# Mutational analysis of a nanobody against a BsuPI domain protein

A tyrosine on a β-strand marked the target site, where two loops of the starting nanobody met it. The target was an intracellular proteinase inhibitor BsuPI domain-containing protein from Streptosporangiaceae. All structures and binding outcomes described here were computed, not measured.

Target sequence: MDAISSLSRPYVYVWIEGAYGTETVQLAFTGVGVKPTEDDWRAAEWNTASITREGAEARVLVGPGSPNELPVGTYDVWARVTAPVEQPVMLAGQLPIV

Starting nanobody: QVQLVESGGGLVQAGGSLRLSCAASGLRIRSYGMAWFRRAPGKEREFVAAINPSGTSPYYADSVKGRFTISRDHAKNTVSLQMNSLRPEDTAVYYCAADRVFTIGSAYRESAYSYWGQGTRVTVSA

This is the structural model for those sequences.
Amino acid sequence: MDAISSLSRPYVYVWIEGAYGTETVQLAFTGVGVKPTEDDWRAAEWNTASITREGAEARVLVGPGSPNELPVGTYDVWARVTAPVEQPVMLAGQLPIV
Amino acid sequence: QVQLVESGGGLVQAGGSLRLSCAASGLRIRSYGMAWFRRAPGKEREFVAAINPSGTSPYYADSVKGRFTISRDHAKNTVSLQMNSLRPEDTAVYYCAADRVFTIGSAYRESAYSYWGQGTRVTVSA
Repeated sequence: MDAISSLSRPYVYVWIEGAYGTETVQLAFTGVGVKPTEDDWRAAEWNTASITREGAEARVLVGPGSPNELPVGTYDVWARVTAPVEQPVMLAGQLPIV
Repeated sequence: QVQLVESGGGLVQAGGSLRLSCAASGLRIRSYGMAWFRRAPGKEREFVAAINPSGTSPYYADSVKGRFTISRDHAKNTVSLQMNSLRPEDTAVYYCAADRVFTIGSAYRESAYSYWGQGTRVTVSA
């Protein structure tokens, strides 16, 4: 166990290729193999220090006392970026919560 | 084919320094959280350090904080571990690991990482 408790309120980070870092961004956490519905999307923020011409890093605060308390389990992590016309949705990977 | 290849291990006296490097092929580390783990003889593999995809948020095990520094070089597609003030208890095989989703809440766990290197041996003599 490192110095940071698993009970902490950490960010979940996902790099989004091609994003400008100014769009509306959301993450969703679903059961493995389950596609998100509208109720699954959580407001995310851009890590402004991460923004480059190649993309940007989105993050969502999770854990006890955050808006995004995730029960123990393994989740598919999704990202949704909303531009004026387009709204791409992508599967980012899996996240085990302990 | 994804490959993570560690290098830079060796024999060093206590108080010395080493710099480990993990070269990635088949993936772009910019899109991945990266970590170092280590396994001492006769022990389970343990977390050493991790860093988010952008490189803005490094995290360290208590036993190495202040002595080790994790860093990224996206142009070379490598992640590095600078190890200073080495102690005999730092003797281990060091492994590089990668995953698309990063959080410190699970970064300590081997199960959080999809890709692993073969390891590089570090021996710290008294």

Numbering ran sequentially along each chain, not by an antibody scheme. The binder's CDR1 loop faced target Trp15, Glu17 and Glu54, and CDR2 faced target Tyr13, Asn47 and Glu57. CDR3 paired with the Tyr13 strand and reached a nonpolar patch around target Val12 and Leu95.

(1) With arginine 28 to histidine and arginine 30 to methionine, the binder was predicted to bind far less avidly than the starting design, which remained the incumbent. The arginines had formed salt bridges with target Glu17 and Glu54, respectively. No reliable pose emerged, but losing both positive charges plausibly cost CDR1 its attraction to this acidic surface.

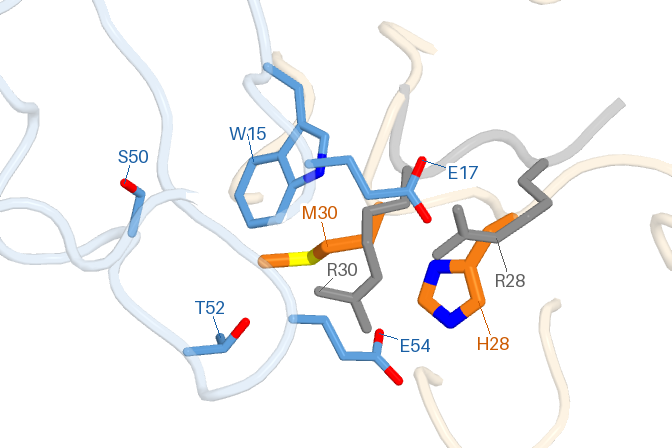
Arginine 28 to histidine and arginine 30 to methionine near target Trp15, Glu17 and Glu54, with old side chains gray, new ones orange and target residues blue. Here and below, any dashes link polar atoms that lie close in one sampled model; the discussion ignores those that don't recur across predictions.

(2) The candidate with serine 54 to lysine and tyrosine 108 to valine was a much weaker predicted hit than the incumbent. Ser54 had hydrogen-bonded to target Glu57, while Tyr108 had rested against target Asp2 and Ile4. The complex could not be modelled with confidence. Lysine may have been too long for the serine's niche, although neither mutation was tested alone.

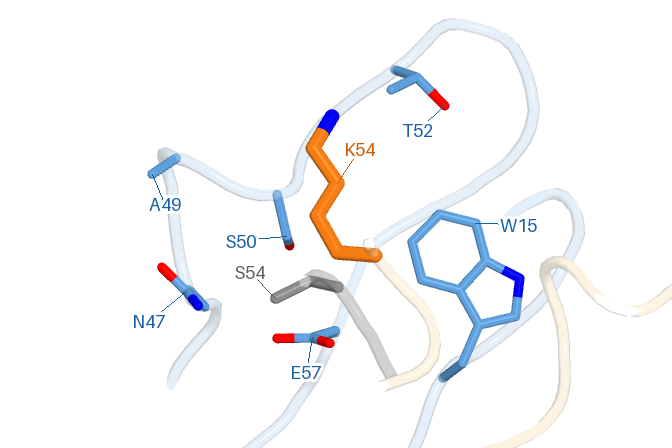
Serine 54 to lysine near target Asn47, Ser50 and Glu57.

(3) Arginine 28 to lysine and serine 57 to arginine left predicted binding about as it was, and were not retained. Lys28 preserved the salt bridge to target Glu17, suggesting that either cation could serve. Arg57 only grazed target Tyr13, to which the serine had hydrogen-bonded.

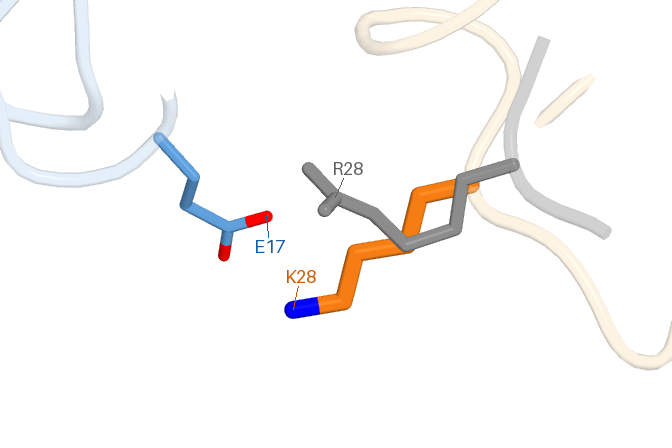
Arginine 28 to lysine beside target Glu17.

(4) Serine 31 to threonine with threonine 103 to asparagine was modelled as a probably neutral change, and the incumbent stood. Thr31 still lay against target Trp15. Asn103 lost the hydrogen bond to the target Tyr11 backbone but kept contact with Val12 and Leu95 and added Pro10. Binder Arg100 gained a hydrogen bond to the target Trp15 backbone, perhaps offsetting the loss.

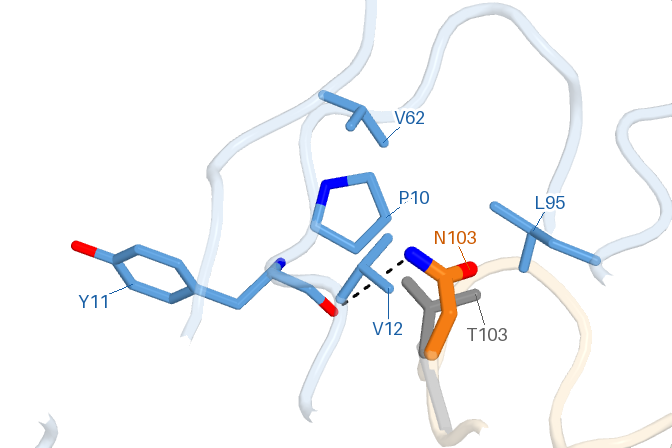
Threonine 103 to asparagine among target Pro10, Tyr11, Val12 and Leu95.

(5) With threonine 56 to histidine and alanine 112 to glutamine, the binder was expected to hold the target less avidly. Thr56 had hydrogen-bonded to target Asn47, whereas Ala112 had scarcely reached target Pro96. That made position 56 the likelier cause, but no dependable pose was available to confirm it.

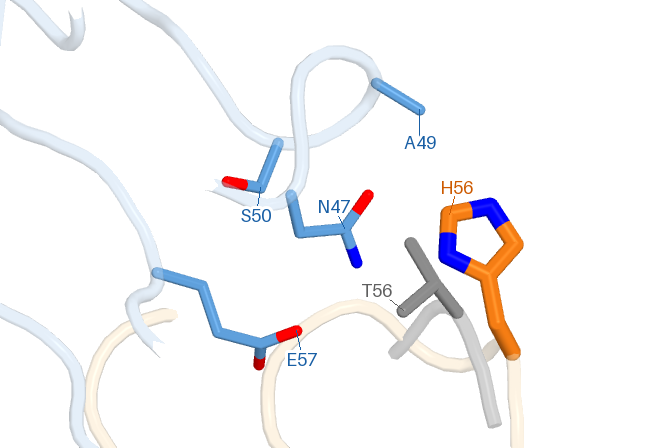
Threonine 56 to histidine near target Asn47 and Ala49.

(6) The candidate with phenylalanine 102 to isoleucine was computed to be a weaker hit than the incumbent. Phe102 had paired with target Tyr13 backbone to backbone and also packed against it. The new placement was uncertain; a branched aliphatic side chain may have supported this pairing less well than a flat ring.

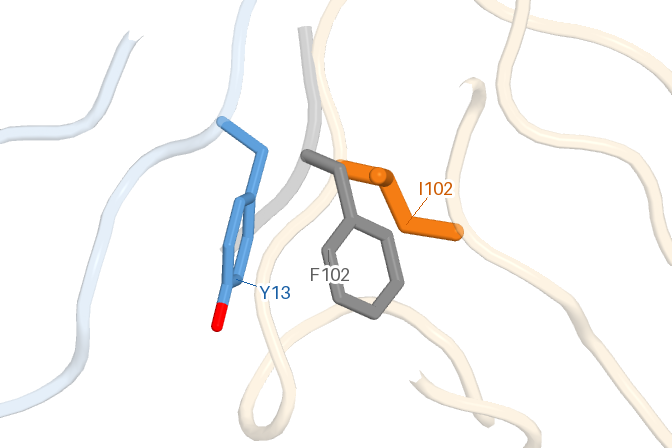
Phenylalanine 102 to isoleucine beside target Tyr13.

(7) Threonine 56 to tyrosine and serine 57 to tyrosine greatly weakened predicted binding. The original small residues had hydrogen-bonded to target Asn47 and Tyr13, respectively. Two adjacent rings may have crowded this polar region, although the candidate yielded no trustworthy pose to inspect.

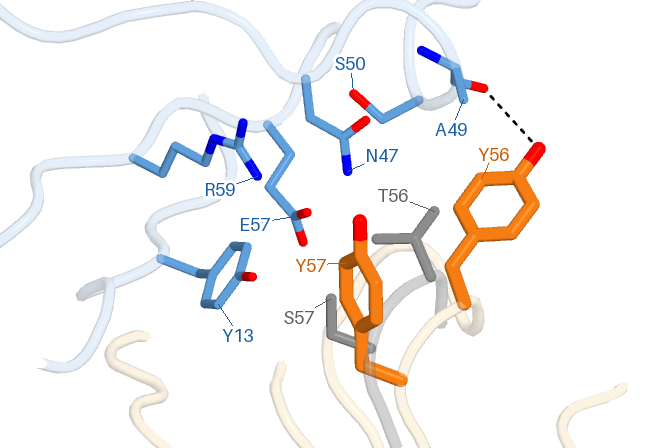
Threonine 56 to tyrosine and serine 57 to tyrosine near target Tyr13, Asn47 and Arg59.

(8) Threonine 56 to serine probably made a worse binder, according to the prediction. Serine retained a hydroxyl that could in principle bond to target Asn47, yet no well-defined complex resulted. Threonine's methyl group may therefore have mattered, through packing or by orienting the hydroxyl.

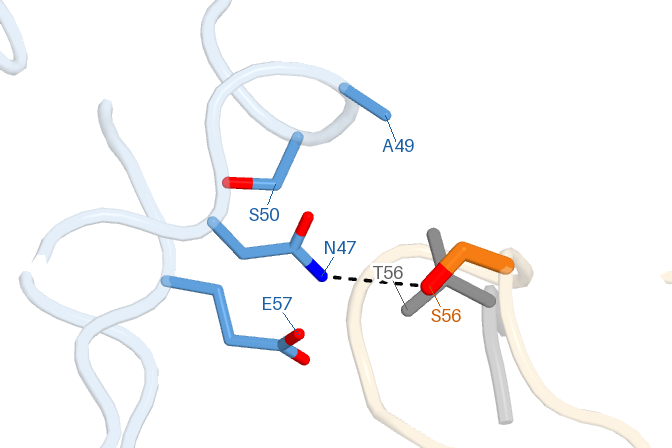
Threonine 56 to serine near target Asn47, Ala49 and Ser50.

(9) With serine 57 to aspartate and isoleucine 104 to serine, the binder was predicted to bind more avidly and became the incumbent. Asp57 kept the hydrogen bond to target Tyr13. Ser104 gave up packing against target Ile4 and Pro10 for glancing contact with Pro10 and Tyr11, and binder Ser106 loosened from target Pro96. These contacts did not readily explain the gain, though a carboxylate may have been the better hydrogen-bond acceptor.

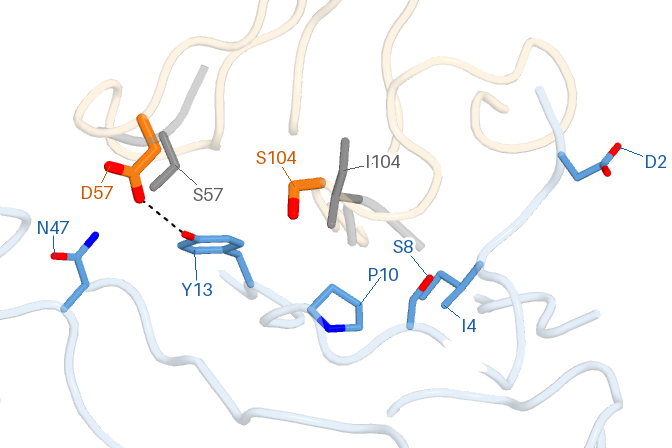
Serine 57 to aspartate and isoleucine 104 to serine near target Ile4, Pro10 and Tyr13.

(10) The candidate with arginine 30 to serine was a weaker predicted hit than the new incumbent. Arg30 had lain against target Trp15, which the short serine hardly reached. Lost coverage of the indole was a likely cause, possibly together with lost charge near the target's glutamates.

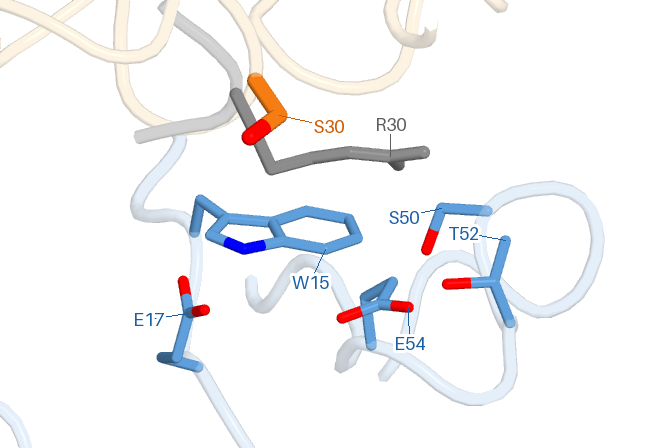
Arginine 30 to serine near target Trp15, Glu17 and Glu54.

(11) Valine 101 to phenylalanine and tyrosine 108 to proline weakened modelled binding. Phe101 kept the valine's contacts with target Val77, Ala92 and Gly93 and added Val14, Gln94 and Leu95. However, position 108 lost target Met1, and binder Thr103 lost both its hydrogen bond to the target Tyr11 backbone and its packing against Val12. The larger ring or the proline may have shifted CDR3, outweighing the added contacts.

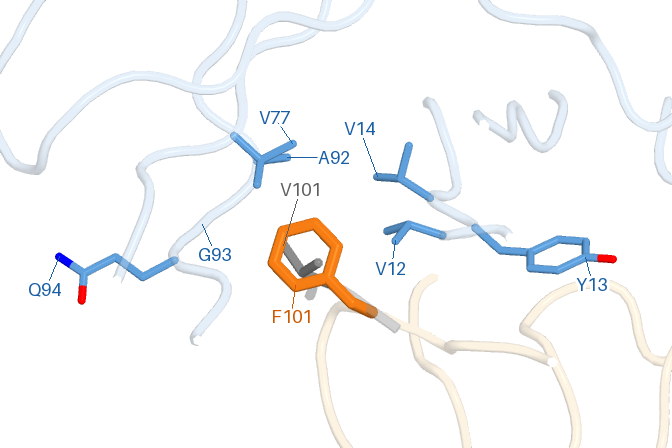
Valine 101 to phenylalanine among target Val14, Val77, Ala92 and Gly93.

(12) Threonine 103 to phenylalanine gave what was computed to be a probably better binder, and was carried forward. Threonine had touched target Ile4 and Val12 and bonded to the Tyr11 backbone. The ring instead contacted target Pro10, Tyr11, Val12, Val62, Leu95 and Ile97, apparently filling a hydrophobic pocket. Neighboring binder Ser104 took over hydrogen bonding to the Tyr11 backbone, so the target strand kept a polar partner.

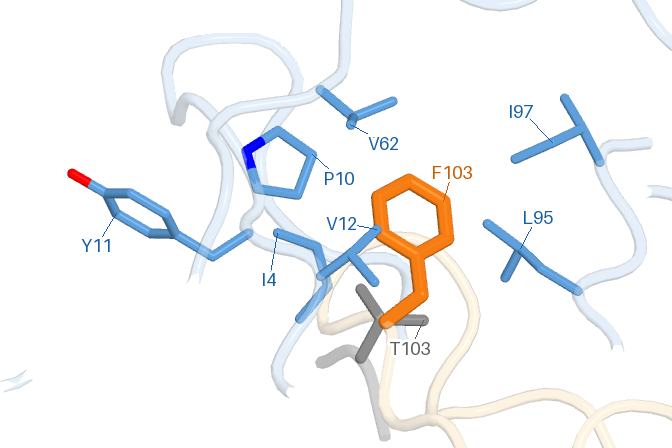
Threonine 103 to phenylalanine among target Pro10, Val12, Val62, Leu95 and Ile97.

(13) With arginine 28 to aspartate and serine 31 to arginine, the binder was expected to bind less avidly. Asp28 made no lasting target contact. Arg31, replacing a serine that had brushed target Trp15, took over the salt bridge to target Glu17, while binder Tyr108 lost target Ala3. The relocated bridge apparently did not compensate for placing an acid near an acidic surface.

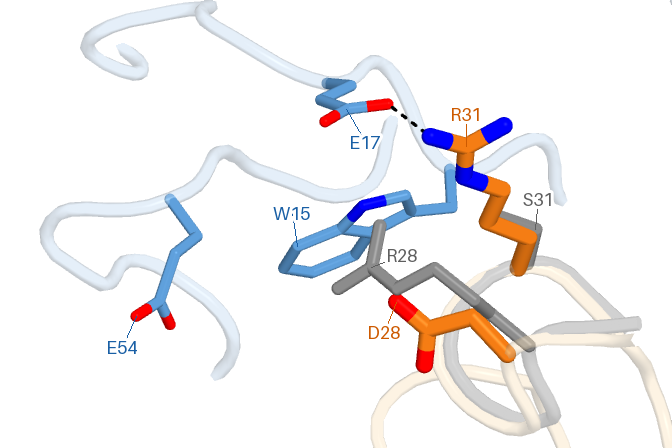
Arginine 28 to aspartate and serine 31 to arginine near target Trp15, Glu17 and Glu54.

(14) The candidate with aspartate 57 to serine and phenylalanine 103 to aspartate was a far weaker predicted hit than the incumbent. Binder positions 57 and 59 both lost hydrogen bonds to target Tyr13, and Asp103 retained only target Val12 and Leu95 from the ring's contacts. Burying a charge in that nonpolar pocket was probably costly, although the two effects were not separated.

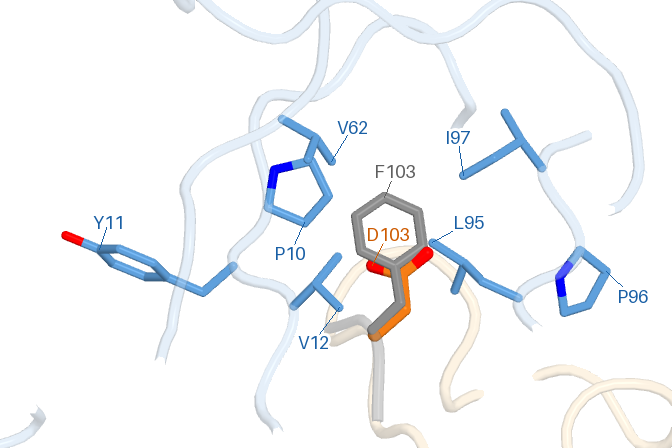
Phenylalanine 103 to aspartate among target Val12, Val62, Leu95 and Ile97.

(15) Serine 106 to glutamine and tyrosine 108 to aspartate strengthened predicted binding, and both were kept. Whereas serine had only skimmed target Pro96, the longer glutamine hydrogen-bonded to the backbone of target Pro96 and Val98. Asp108 kept contact with target Met1 but gave up Ala3 and Ile4. The new bonds offered the more evident explanation, though the aspartate may also have contributed.

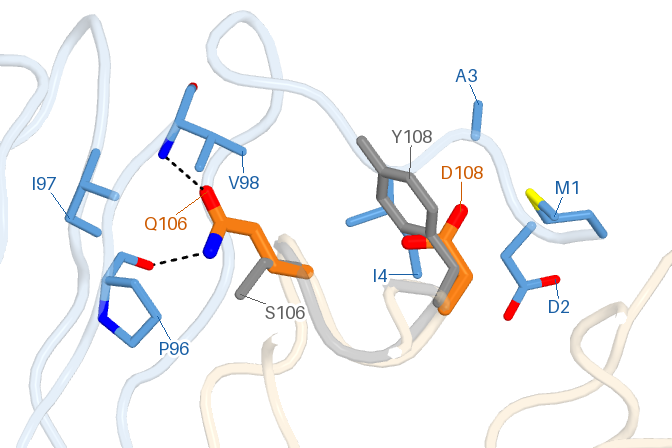
Serine 106 to glutamine and tyrosine 108 to aspartate near target Met1, Ile4, Pro96 and Val98.

(16) Valine 101 to asparagine with glutamine 106 to valine probably made a much worse binder, as modelled. Val101 had sat against target Val77, Ala92, Gly93 and Leu95, and Gln106 had bonded to the target's C-terminal backbone. No credible pose was obtained. Either mismatch could have been responsible: an amide on a nonpolar patch, or a side chain unable to hydrogen-bond at position 106.

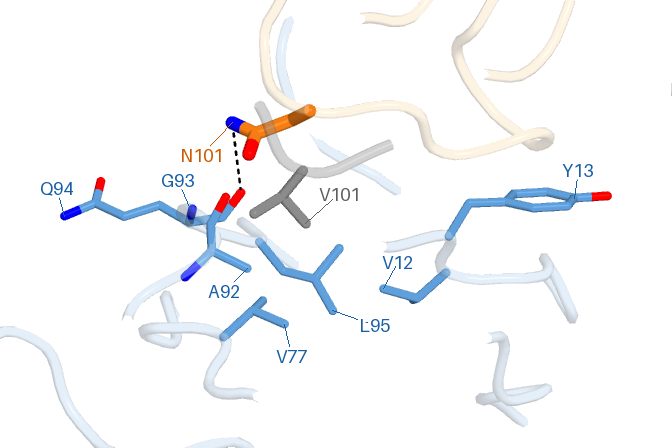
Valine 101 to asparagine among target Val77, Ala92, Gly93 and Leu95.

(17) With aspartate 99 to valine and glycine 105 to alanine, the binder was predicted to bind more avidly and replaced the incumbent. Ala105 packed against target Pro10, which glycine had only approached. Val99 had no stable target contact, where aspartate had grazed target Gln94, so any contribution was presumably indirect. Binder framework Phe47 gained contact with target Ala3, and binder Gln106 replaced Arg109 in packing against target Val98, suggesting that the loop had resettled.

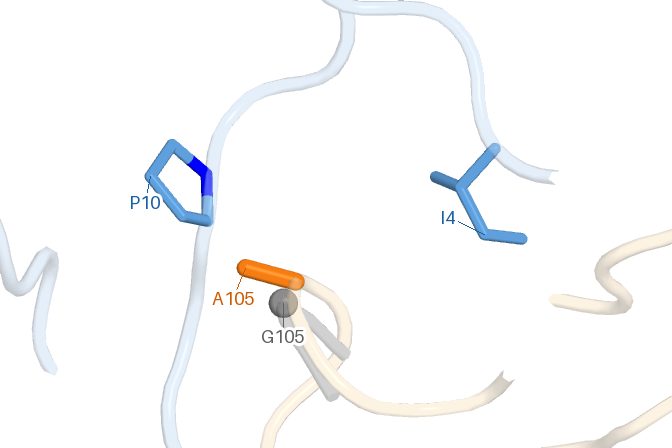
Glycine 105 to alanine beside target Ile4 and Pro10.

Candidate 17 was the best design overall, with a confidently modelled interface and far better predicted binding than the start. It carried the new residues Asp57, Val99, Phe103, Ser104, Ala105, Gln106 and Asp108.

Final nanobody: QVQLVESGGGLVQAGGSLRLSCAASGLRIRSYGMAWFRRAPGKEREFVAAINPSGTDPYYADSVKGRFTISRDHAKNTVSLQMNSLRPEDTAVYYCAAVRVFFSAQADRESAYSYWGQGTRVTVSA

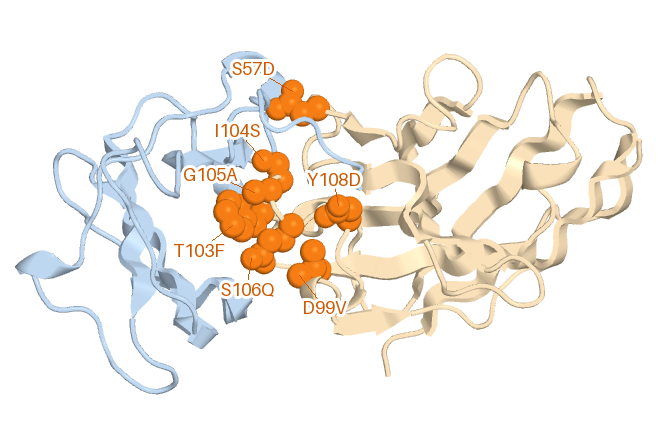
The final complex, with the target pale blue, the binder pale orange and side chains that differ from the start as orange spheres.

In CDR3, the predictions favored hydrophobic packing alongside hydrogen bonds to the target backbone. The preferred residues were a compact valine at 101 against target Val77 and Ala92, an aromatic ring at 102 on target Tyr13, and phenylalanine at 103 in the pocket lined by target Val12, Val62, Leu95 and Ile97. Ser104 and Gln106 bonded to the target backbone and Ala105 covered target Pro10, although each arrived with a second mutation.

In CDR2, the predictions favored short polar side chains: Asn52 and Ser54 toward target Glu57, threonine specifically at 56 toward target Asn47, and Asp57, which in the final model engaged target Tyr13 and formed a salt bridge with target Arg59. In CDR1, they favored long cationic side chains, with arginine or lysine at 28 for target Glu17 and arginine at 30 for target Trp15 and Glu54. They disfavored candidates that removed those charges, put bulk at 54 or 56, lost the ring at 102, placed phenylalanine or asparagine at 101, or introduced an acid at 103, though much of that evidence came from paired mutations.